Mutating an antibody Fv against an actinomycete carrier domain

The target was a carrier domain-containing protein from Actinomycetes: MHTWDQRFESLLRAVLHDLPDDQQLTADLDTRAAGLTSLAAVDLLLNIEAAYGISIPEDLLKFESFRTPGALWSLVSLVVDRAADTDIANR

The starting binder was an antibody Fv: VH: EVQLEQSGAELMKPGASVKISCKATGYTPKSYLDEWIKQRPGHSLEWIGEIINRLRLKYYNEKVKGKVTFTADASSNTAYMQLSSLTSEDSAVYYCARNDSDFSYWGQGTTLTVSS VL: DIELTQSPATLSVTPGDSVSLSCRASQSVGRGLHWYQQKSHESPRLLIKYASTRASGIPSRFSGSGSGTDFTLSINSVETEDFGVYFCQQAGSYPATFGGGTKLDIK

Co-folded model of the target and the binder:
Amino acid sequence: MHTWDQRFESLLRAVLHDLPDDQQLTADLDTRAAGLTSLAAVDLLLNIEAAYGISIPEDLLKFESFRTPGALWSLVSLVVDRAADTDIANR
Amino acid sequence: EVQLEQSGAELMKPGASVKISCKATGYTPKSYLDEWIKQRPGHSLEWIGEIINRLRLKYYNEKVKGKVTFTADASSNTAYMQLSSLTSEDSAVYYCARNDSDFSYWGQGTTLTVSS
Amino acid sequence: DIELTQSPATLSVTPGDSVSLSCRASQSVGRGLHWYQQKSHESPRLLIKYASTRASGIPSRFSGSGSGTDFTLSINSVETEDFGVYFCQQAGSYPATFGGGTKLDIK
């Protein structure tokens, strides 16, 4: 059905102001059409970093990552995986 | 509590260029949206463009492409808007605004007068 | 570009009156509409974001409603500091655009 957890689902729905509650959040959904404005994208980025305890490196941040939920989740999961690997390496 | 302080009023001749500054002081959030707004008496407010700092993304109103350039100096937390090839239609008050998740902060405005 | 039509252009009231200000978009903007207040010789101040969410620090007498093309800003029991000009802005579609404003005057 989808590849992300419920936390990501809730964070994204909180800023997609034009997505009906009964519409499925699909990986290829056009986020701009669902209400993701520039201000909402700023909010979403901050909320994701807080919720996952990560800081997304600037060189990985691309506007294309916000165009669909799938692209954004790929970025988030990549950064989460790198953080976990760094913790293991530092033990 | 961000405060935005803009550069002072400018009196310019047609054909010149001007650079308006917007210096942020106080707490600056990690991620924010900067906007520039033009206000002429008797006209609607006009959105010039925006900058999303974390994405290094600049978006200009198509009506001002080629006239307006956004730049920034991160060390002084100062944003700049340059207007080129000035005409009398550029006479206005220009505002910078910084938006974060909870607040919208505005500069005091910079009055630009372009006269022959 | 999406045009925003605000009405009325001017509204004269006595402190304590309740008022409603209208903003209509030429095409749907979803809930991507914001309301600003601008007092004489001051920069604009954000009141309402996303049609109905009050910005931080804005008194509860201000409220917003609507979606799509028709939006309303309501002020319950107008106070003397509320007189000024009110603008709506859509930021759901590029370029962002503003309405022409509604001036709230003392009667």

The site was mostly helical, with a hydrophobic stretch from L39 through V42, L45 and L46 to L61, F63 and F66. Around it lay the acidic D18, D43, E49 and E58, along with H17, R32, T37 and S38. Antibody residues carry H: or L: for the heavy or light chain and are numbered sequentially along each, while target residues have no prefix. Every structure and outcome here came from computation, and none from an assay.

Trial 1 combined H:Y32V and H:L33V in CDR-H1. The tyrosine had only grazed V42, while the leucine lay against S38 and L39. Following these mutations, the Fv was predicted to bind more weakly than the working design, at this point the starting sequence. The variant could not be placed reliably. A shorter valine may have fallen short of L39, but either mutation could have been responsible.

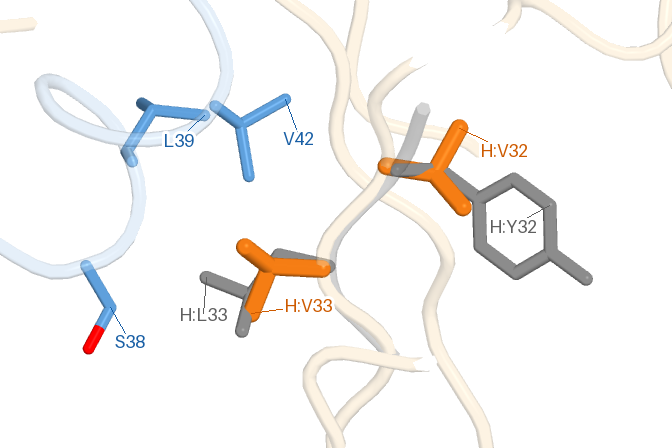
H:Y32V and H:L33V, laid onto the earlier pose near S38, L39 and V42, with old side chains gray, new ones orange and target residues blue. Dashes in these pictures mark polar contacts in a single prediction; the text follows the consensus of the predictions, so the two can differ.

Trial 2 paired H:N99A with L:Y50L. The asparagine had brushed L39, and the tyrosine, in CDR-L2, had rested on H17 and L39 and hydrogen-bonded to T37 and the A40 backbone. As far as predicted binding went, the pair was detrimental. No trustworthy pose emerged, though losing such a well-connected ring seemed the likelier cause.

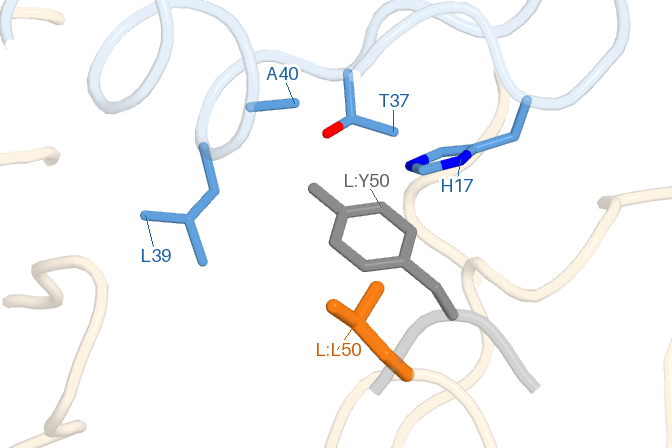
L:Y50L with H17, T37, L39 and A40.

Trial 3 introduced H:N99K and L:G92Y. The asparagine sat at the edge of L39, and the glycine, in CDR-L3, just reached R32 and T37. With these mutations, the modelled interaction was disfavoured. The placement was uncertain, and such faint original contacts did not explain the loss.

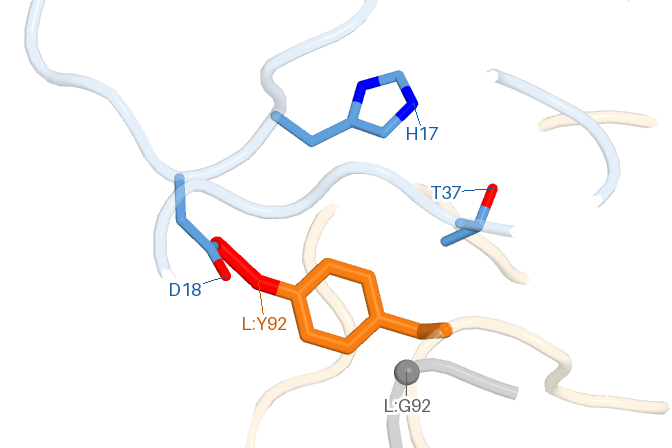
L:G92Y with H17, D18 and T37.

Trial 4 made H:L33H and L:Y50H, replacing the leucine against S38 and L39 and the tyrosine against H17, T37, L39 and A40. Relative to the working design, the variant was predicted to bind far worse. It had no dependable pose. Both original residues touched L39, and surrounding that leucine with polar imidazoles plausibly spoiled its burial.

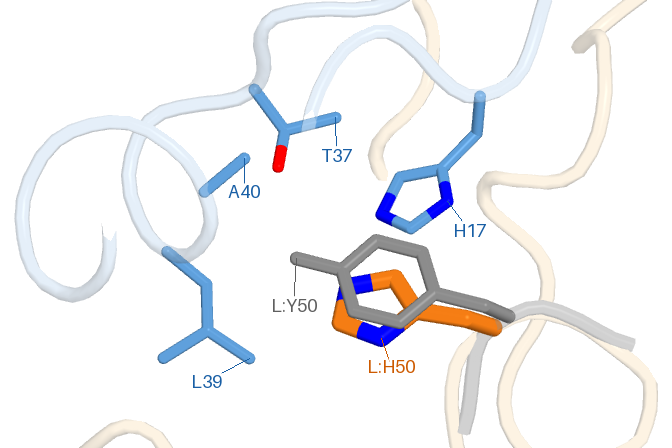
L:Y50H, laid onto the earlier pose, with H17, T37, L39 and A40.

Trial 5 tested H:S31Y, at a CDR-H1 serine that touched L46. The variant was predicted to bind about as well, and the serine stayed. The tyrosine spread across V42, L45, L46, E49 and L61 and hydrogen-bonded to E49. However, H:R54 lost its contact with L45, its salt bridge to E49 and its hydrogen bond to the I56 backbone. The ring apparently gained its surface at the arginine's expense.

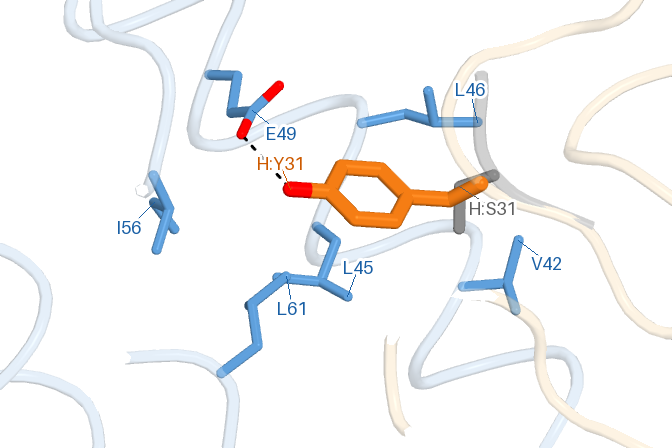
H:S31Y with V42, L45, L46, E49, I56 and L61.

Trial 6 tried H:S31W at the same serine beside L46. Grafting it onto the working design left the computed grip essentially unchanged, and it was not kept. The indole covered L45, L46, E49, E58 and L61 and hydrogen-bonded to E49, while H:K30 picked up the I56 backbone. H:R54 gave up the same interactions as before, suggesting that both aromatics competed with it for one patch.

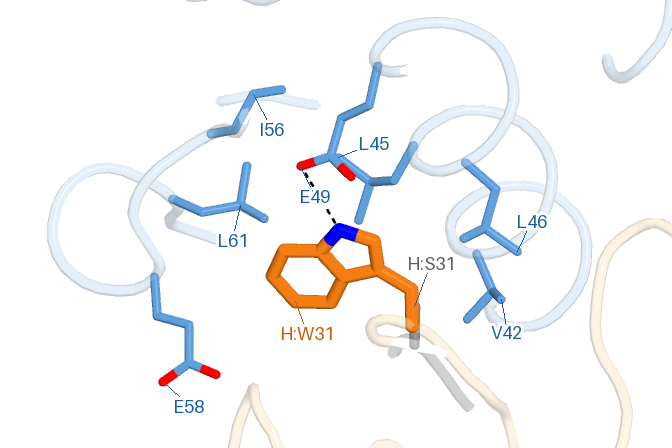
H:S31W with V42, L45, L46, E49, I56, E58 and L61.

Trial 7 made H:L55Q, at a CDR-H2 leucine nestled against L61 and F66. Following this mutation, the Fv was predicted to bind far more weakly. The complex could not be modelled with confidence. Glutamine is similar in size, so the likely problem was a polar amide on a greasy patch with little to hydrogen-bond to.

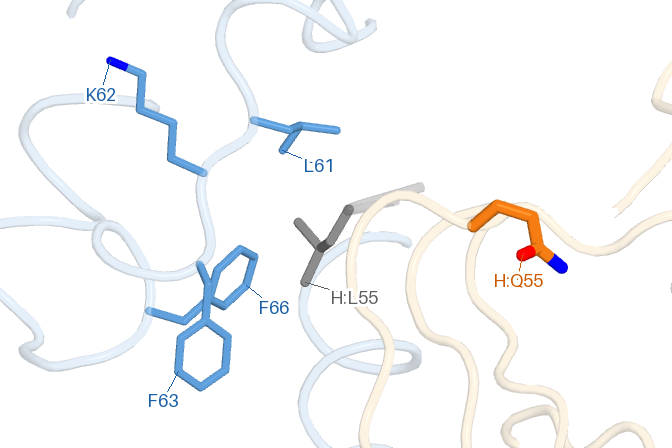
H:L55Q, laid onto the earlier pose, with L61, K62, F63 and F66.

Trial 8 combined H:L33V and H:R56G. The leucine had contacted S38 and L39, and the arginine had held E58 through a salt bridge and a hydrogen bond to its backbone. For predicted binding, the combination was strongly detrimental. No reliable pose remained. Glycine would have removed the charge pairing and may have loosened CDR-H2, although its share of the loss was not isolated.

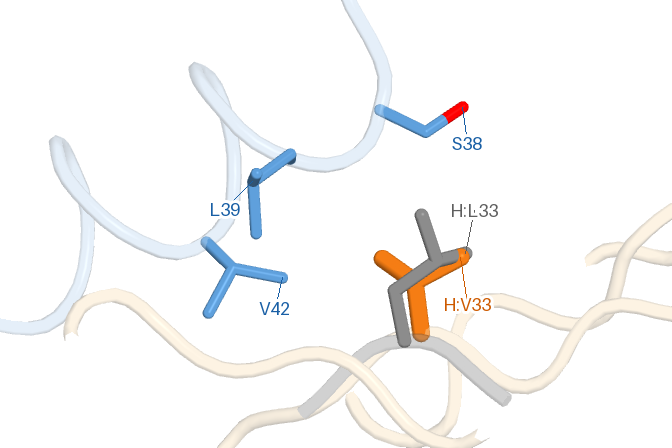
H:L33V with S38, L39 and V42.

Trial 9 tested L:G92H, at the glycine lying just within reach of R32 and T37. With this mutation, the modelled interaction was favoured, and the variant became the working design. The histidine hydrogen-bonded to R32 through its backbone, while L:Y94 lost its contact with that arginine. Since the bond used the main chain, the gain may have come from how the loop sat more than from the imidazole itself.

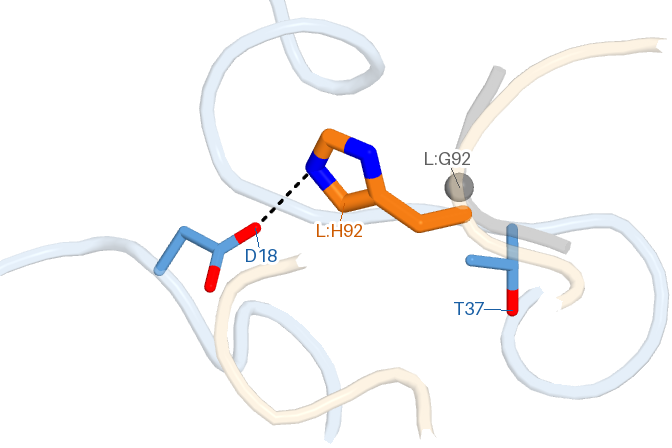
L:G92H with D18 and T37.

Trial 10 paired H:L33V with H:I52A, shortening the leucine against S38 and L39 and a CDR-H2 isoleucine against S38. Relative to the new working design, the variant was predicted to bind worse. The valine still reached both its partners, but the alanine left S38 and only skimmed V42. Farther away, H:S101 let go of D43, and L:R31 lost its backbone hydrogen bond to D18. Thinner packing around S38 may have unsettled the wider interface.

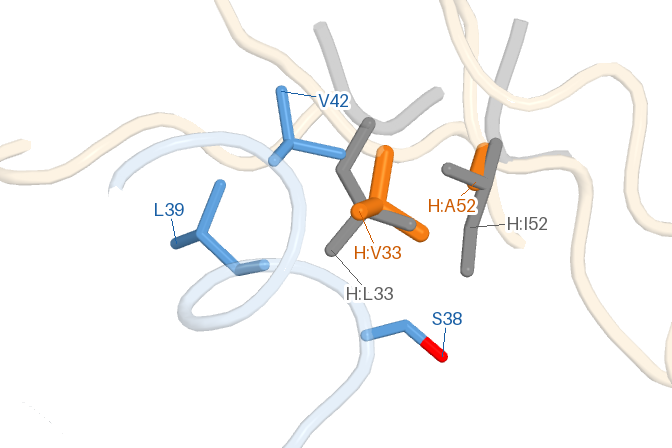
H:L33V and H:I52A with S38, L39 and V42.

Trial 11 made H:L33S and L:Y94K. The leucine had covered S38 and L39, and the CDR-L3 tyrosine had hydrogen-bonded to S38. The variant was predicted to bind far worse. Its pose was unresolved, but both mutations altered residues that enclosed S38, and the lysine may also have brought positive charge too near R32.

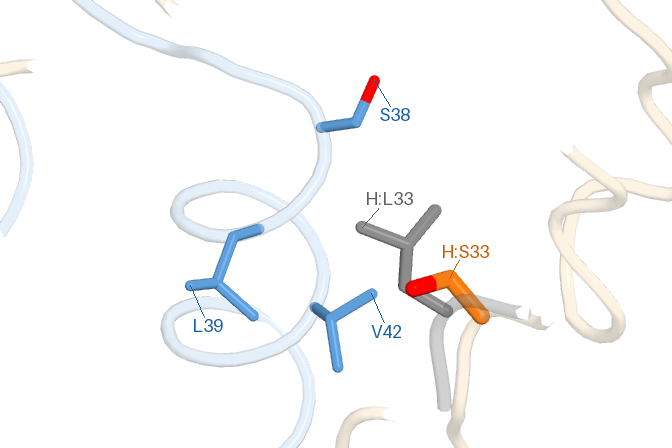
H:L33S, laid onto the earlier pose, with S38, L39 and V42.

Trial 12 took H:I52A alone, again trimming the isoleucine against S38. Grafting it onto the working design loosened the computed grip. The alanine made only glancing contact with V42, H:L33 came away from S38, and L:Y50 came away from L39. This mutation was thus enough to cause a loss without H:L33V, probably because the isoleucine's bulk helped seat its neighbours.

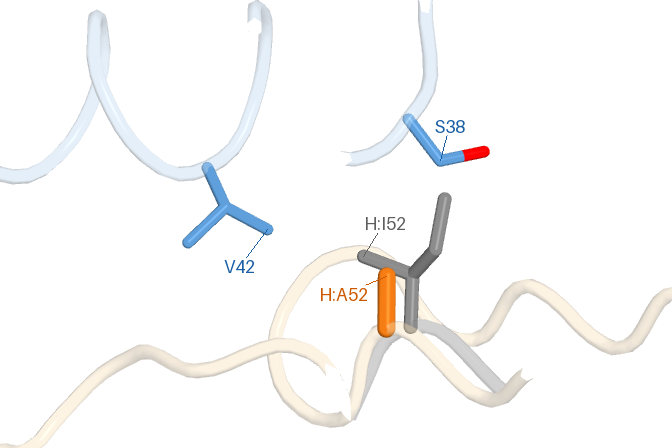
H:I52A with S38 and V42.

Trial 13 combined H:R56G and H:S101R. The arginine had lain along E58 in a salt bridge, and the CDR-H3 serine had touched D43 and hydrogen-bonded to it through its backbone. Following these mutations, the Fv was predicted to bind far more weakly. There was no credible pose to inspect. A new arginine near D43 evidently did not make up for the one removed at E58, and may itself have been too bulky.

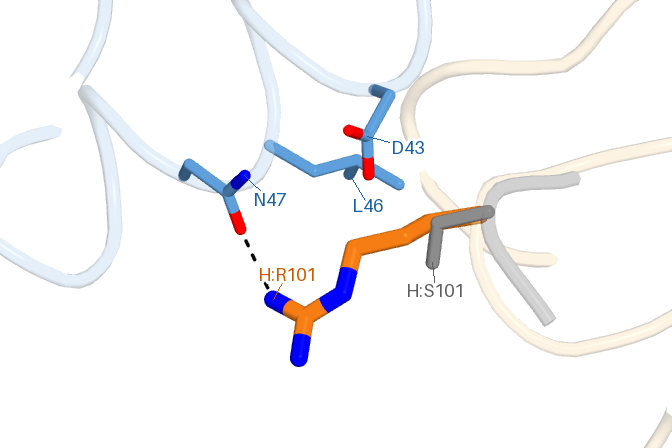
H:S101R with D43, L46 and N47.

Trial 14 introduced H:L33F and H:R54L. The leucine had sat against S38 and L39, while the arginine lay over L45 and L61, salt-bridged E49 and hydrogen-bonded to the I56 backbone. As far as predicted binding went, the pair was strongly detrimental. The model settled on no clear arrangement. Leucine could have mimicked the arginine's aliphatic stem but not its charged tip, and the phenylalanine may have crowded S38.

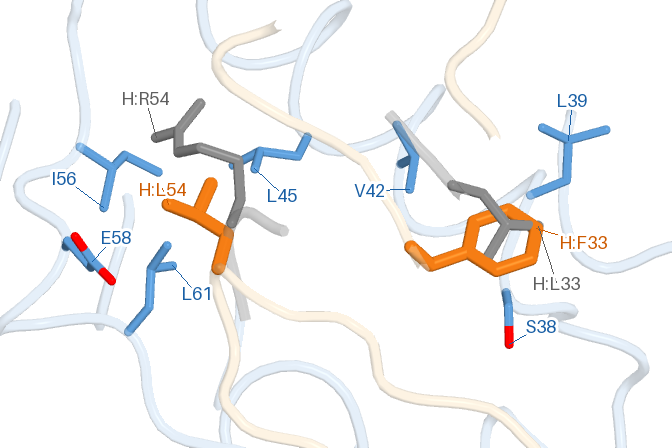
H:R54L and H:L33F with S38, L39, V42, L45, I56, E58 and L61.

Trial 15 tested H:R54H alone, at the arginine linking L45, L61, E49 and I56. With this mutation, the modelled interaction was strongly disfavoured. The pose was again uncertain. Histidine is shorter and mostly neutral, so it probably could not both cross the leucines and pair with E49.

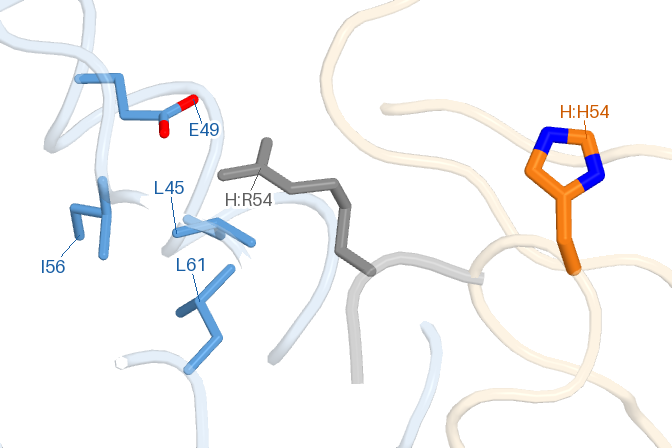
H:R54H, laid onto the earlier pose, with L45, E49, I56 and L61.

Trial 16 paired H:S31N with H:S101G, replacing the serines that contacted L46 and D43, respectively. Relative to the working design, the variant was predicted to bind far worse. The Fv shifted on the target. The asparagine met V42 and hydrogen-bonded to D43, and the glycine only brushed L39. H:R54 moved from L45 toward V42 and L46, H:K30 lost S55, and H:L33 lost S38. The new hydrogen bond seemed poor compensation for that displacement, whichever mutation drove it.

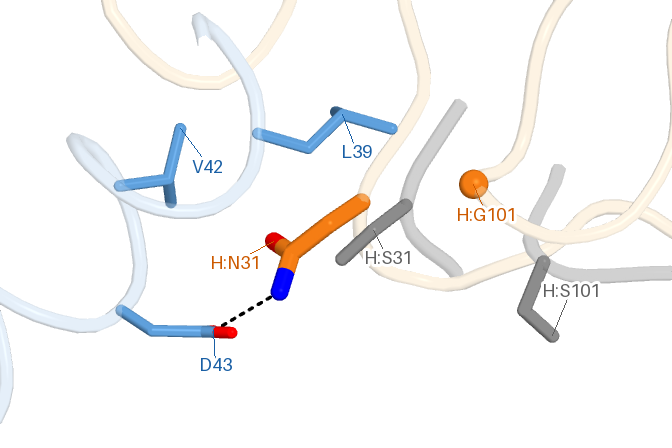
H:S31N and H:S101G with L39, V42 and D43, the old binder laid onto the new pose.

Trial 17 made H:D100H and L:Y50F. The CDR-H3 aspartate had lightly touched L39 and D43, and the tyrosine now rested on H17 and L39 and hydrogen-bonded to the A40 backbone. The variant was predicted to bind better and became the working design. The phenylalanine lay against H17, L39 and A40, the histidine grazed V42, D43 and L46, and the framework residue L:K49 formed a salt bridge with D43. Removing a negative charge near D43 may have helped, and the tyrosine hydroxyl appeared dispensable, but neither mutation was tested alone.

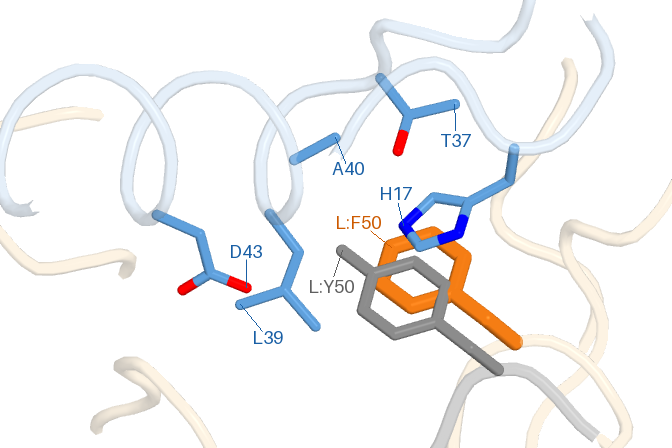
L:Y50F with H17, T37, L39, A40 and D43.

The best design overall carried L:G92H, H:D100H and L:Y50F. It was predicted to bind far better than the start, with a confidently modelled interface: VH: EVQLEQSGAELMKPGASVKISCKATGYTPKSYLDEWIKQRPGHSLEWIGEIINRLRLKYYNEKVKGKVTFTADASSNTAYMQLSSLTSEDSAVYYCARNHSDFSYWGQGTTLTVSS VL: DIELTQSPATLSVTPGDSVSLSCRASQSVGRGLHWYQQKSHESPRLLIKFASTRASGIPSRFSGSGSGTDFTLSINSVETEDFGVYFCQQAHSYPATFGGGTKLDIK

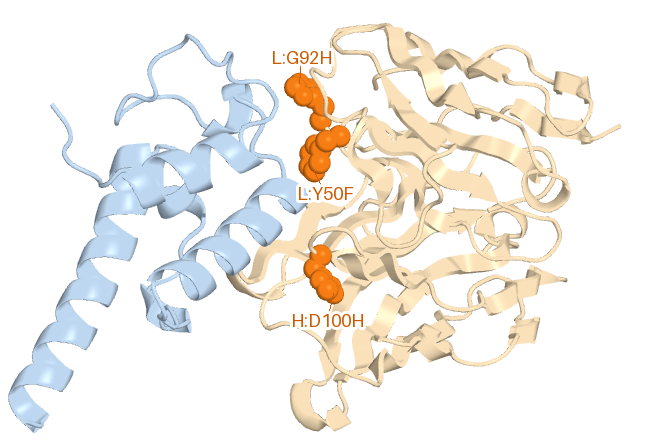
The final complex, with the target pale blue, the binder pale orange and side chains that differ from the start as orange spheres.

The predictions favoured a binder that covered the target's hydrophobic stretch and met its acidic rim with positive charge. The clearest evidence came from single mutations in CDR-H2: a long, basic H:R54 reaching over L45 and L61 to E49, a nonpolar H:L55 against L61 and F66, and a full-sized H:I52 against S38. Evidence from paired mutations was less direct, but favoured leucine at H:33, arginine at H:56 for E58, tyrosine at L:94 for S38, serine at H:101 beside D43, and a six-membered aromatic ring at L:50 over H17 and L39. Histidine was preferred to glycine at L:92 near R32, and possibly to aspartate at H:100 near D43.

The models argued against putting polar groups on the hydrophobic patches, thinning the packing around S38 and removing the arginines that faced glutamates. Large aromatics at H:31 brought no predicted gain, apparently because they took over surface that H:R54 already covered.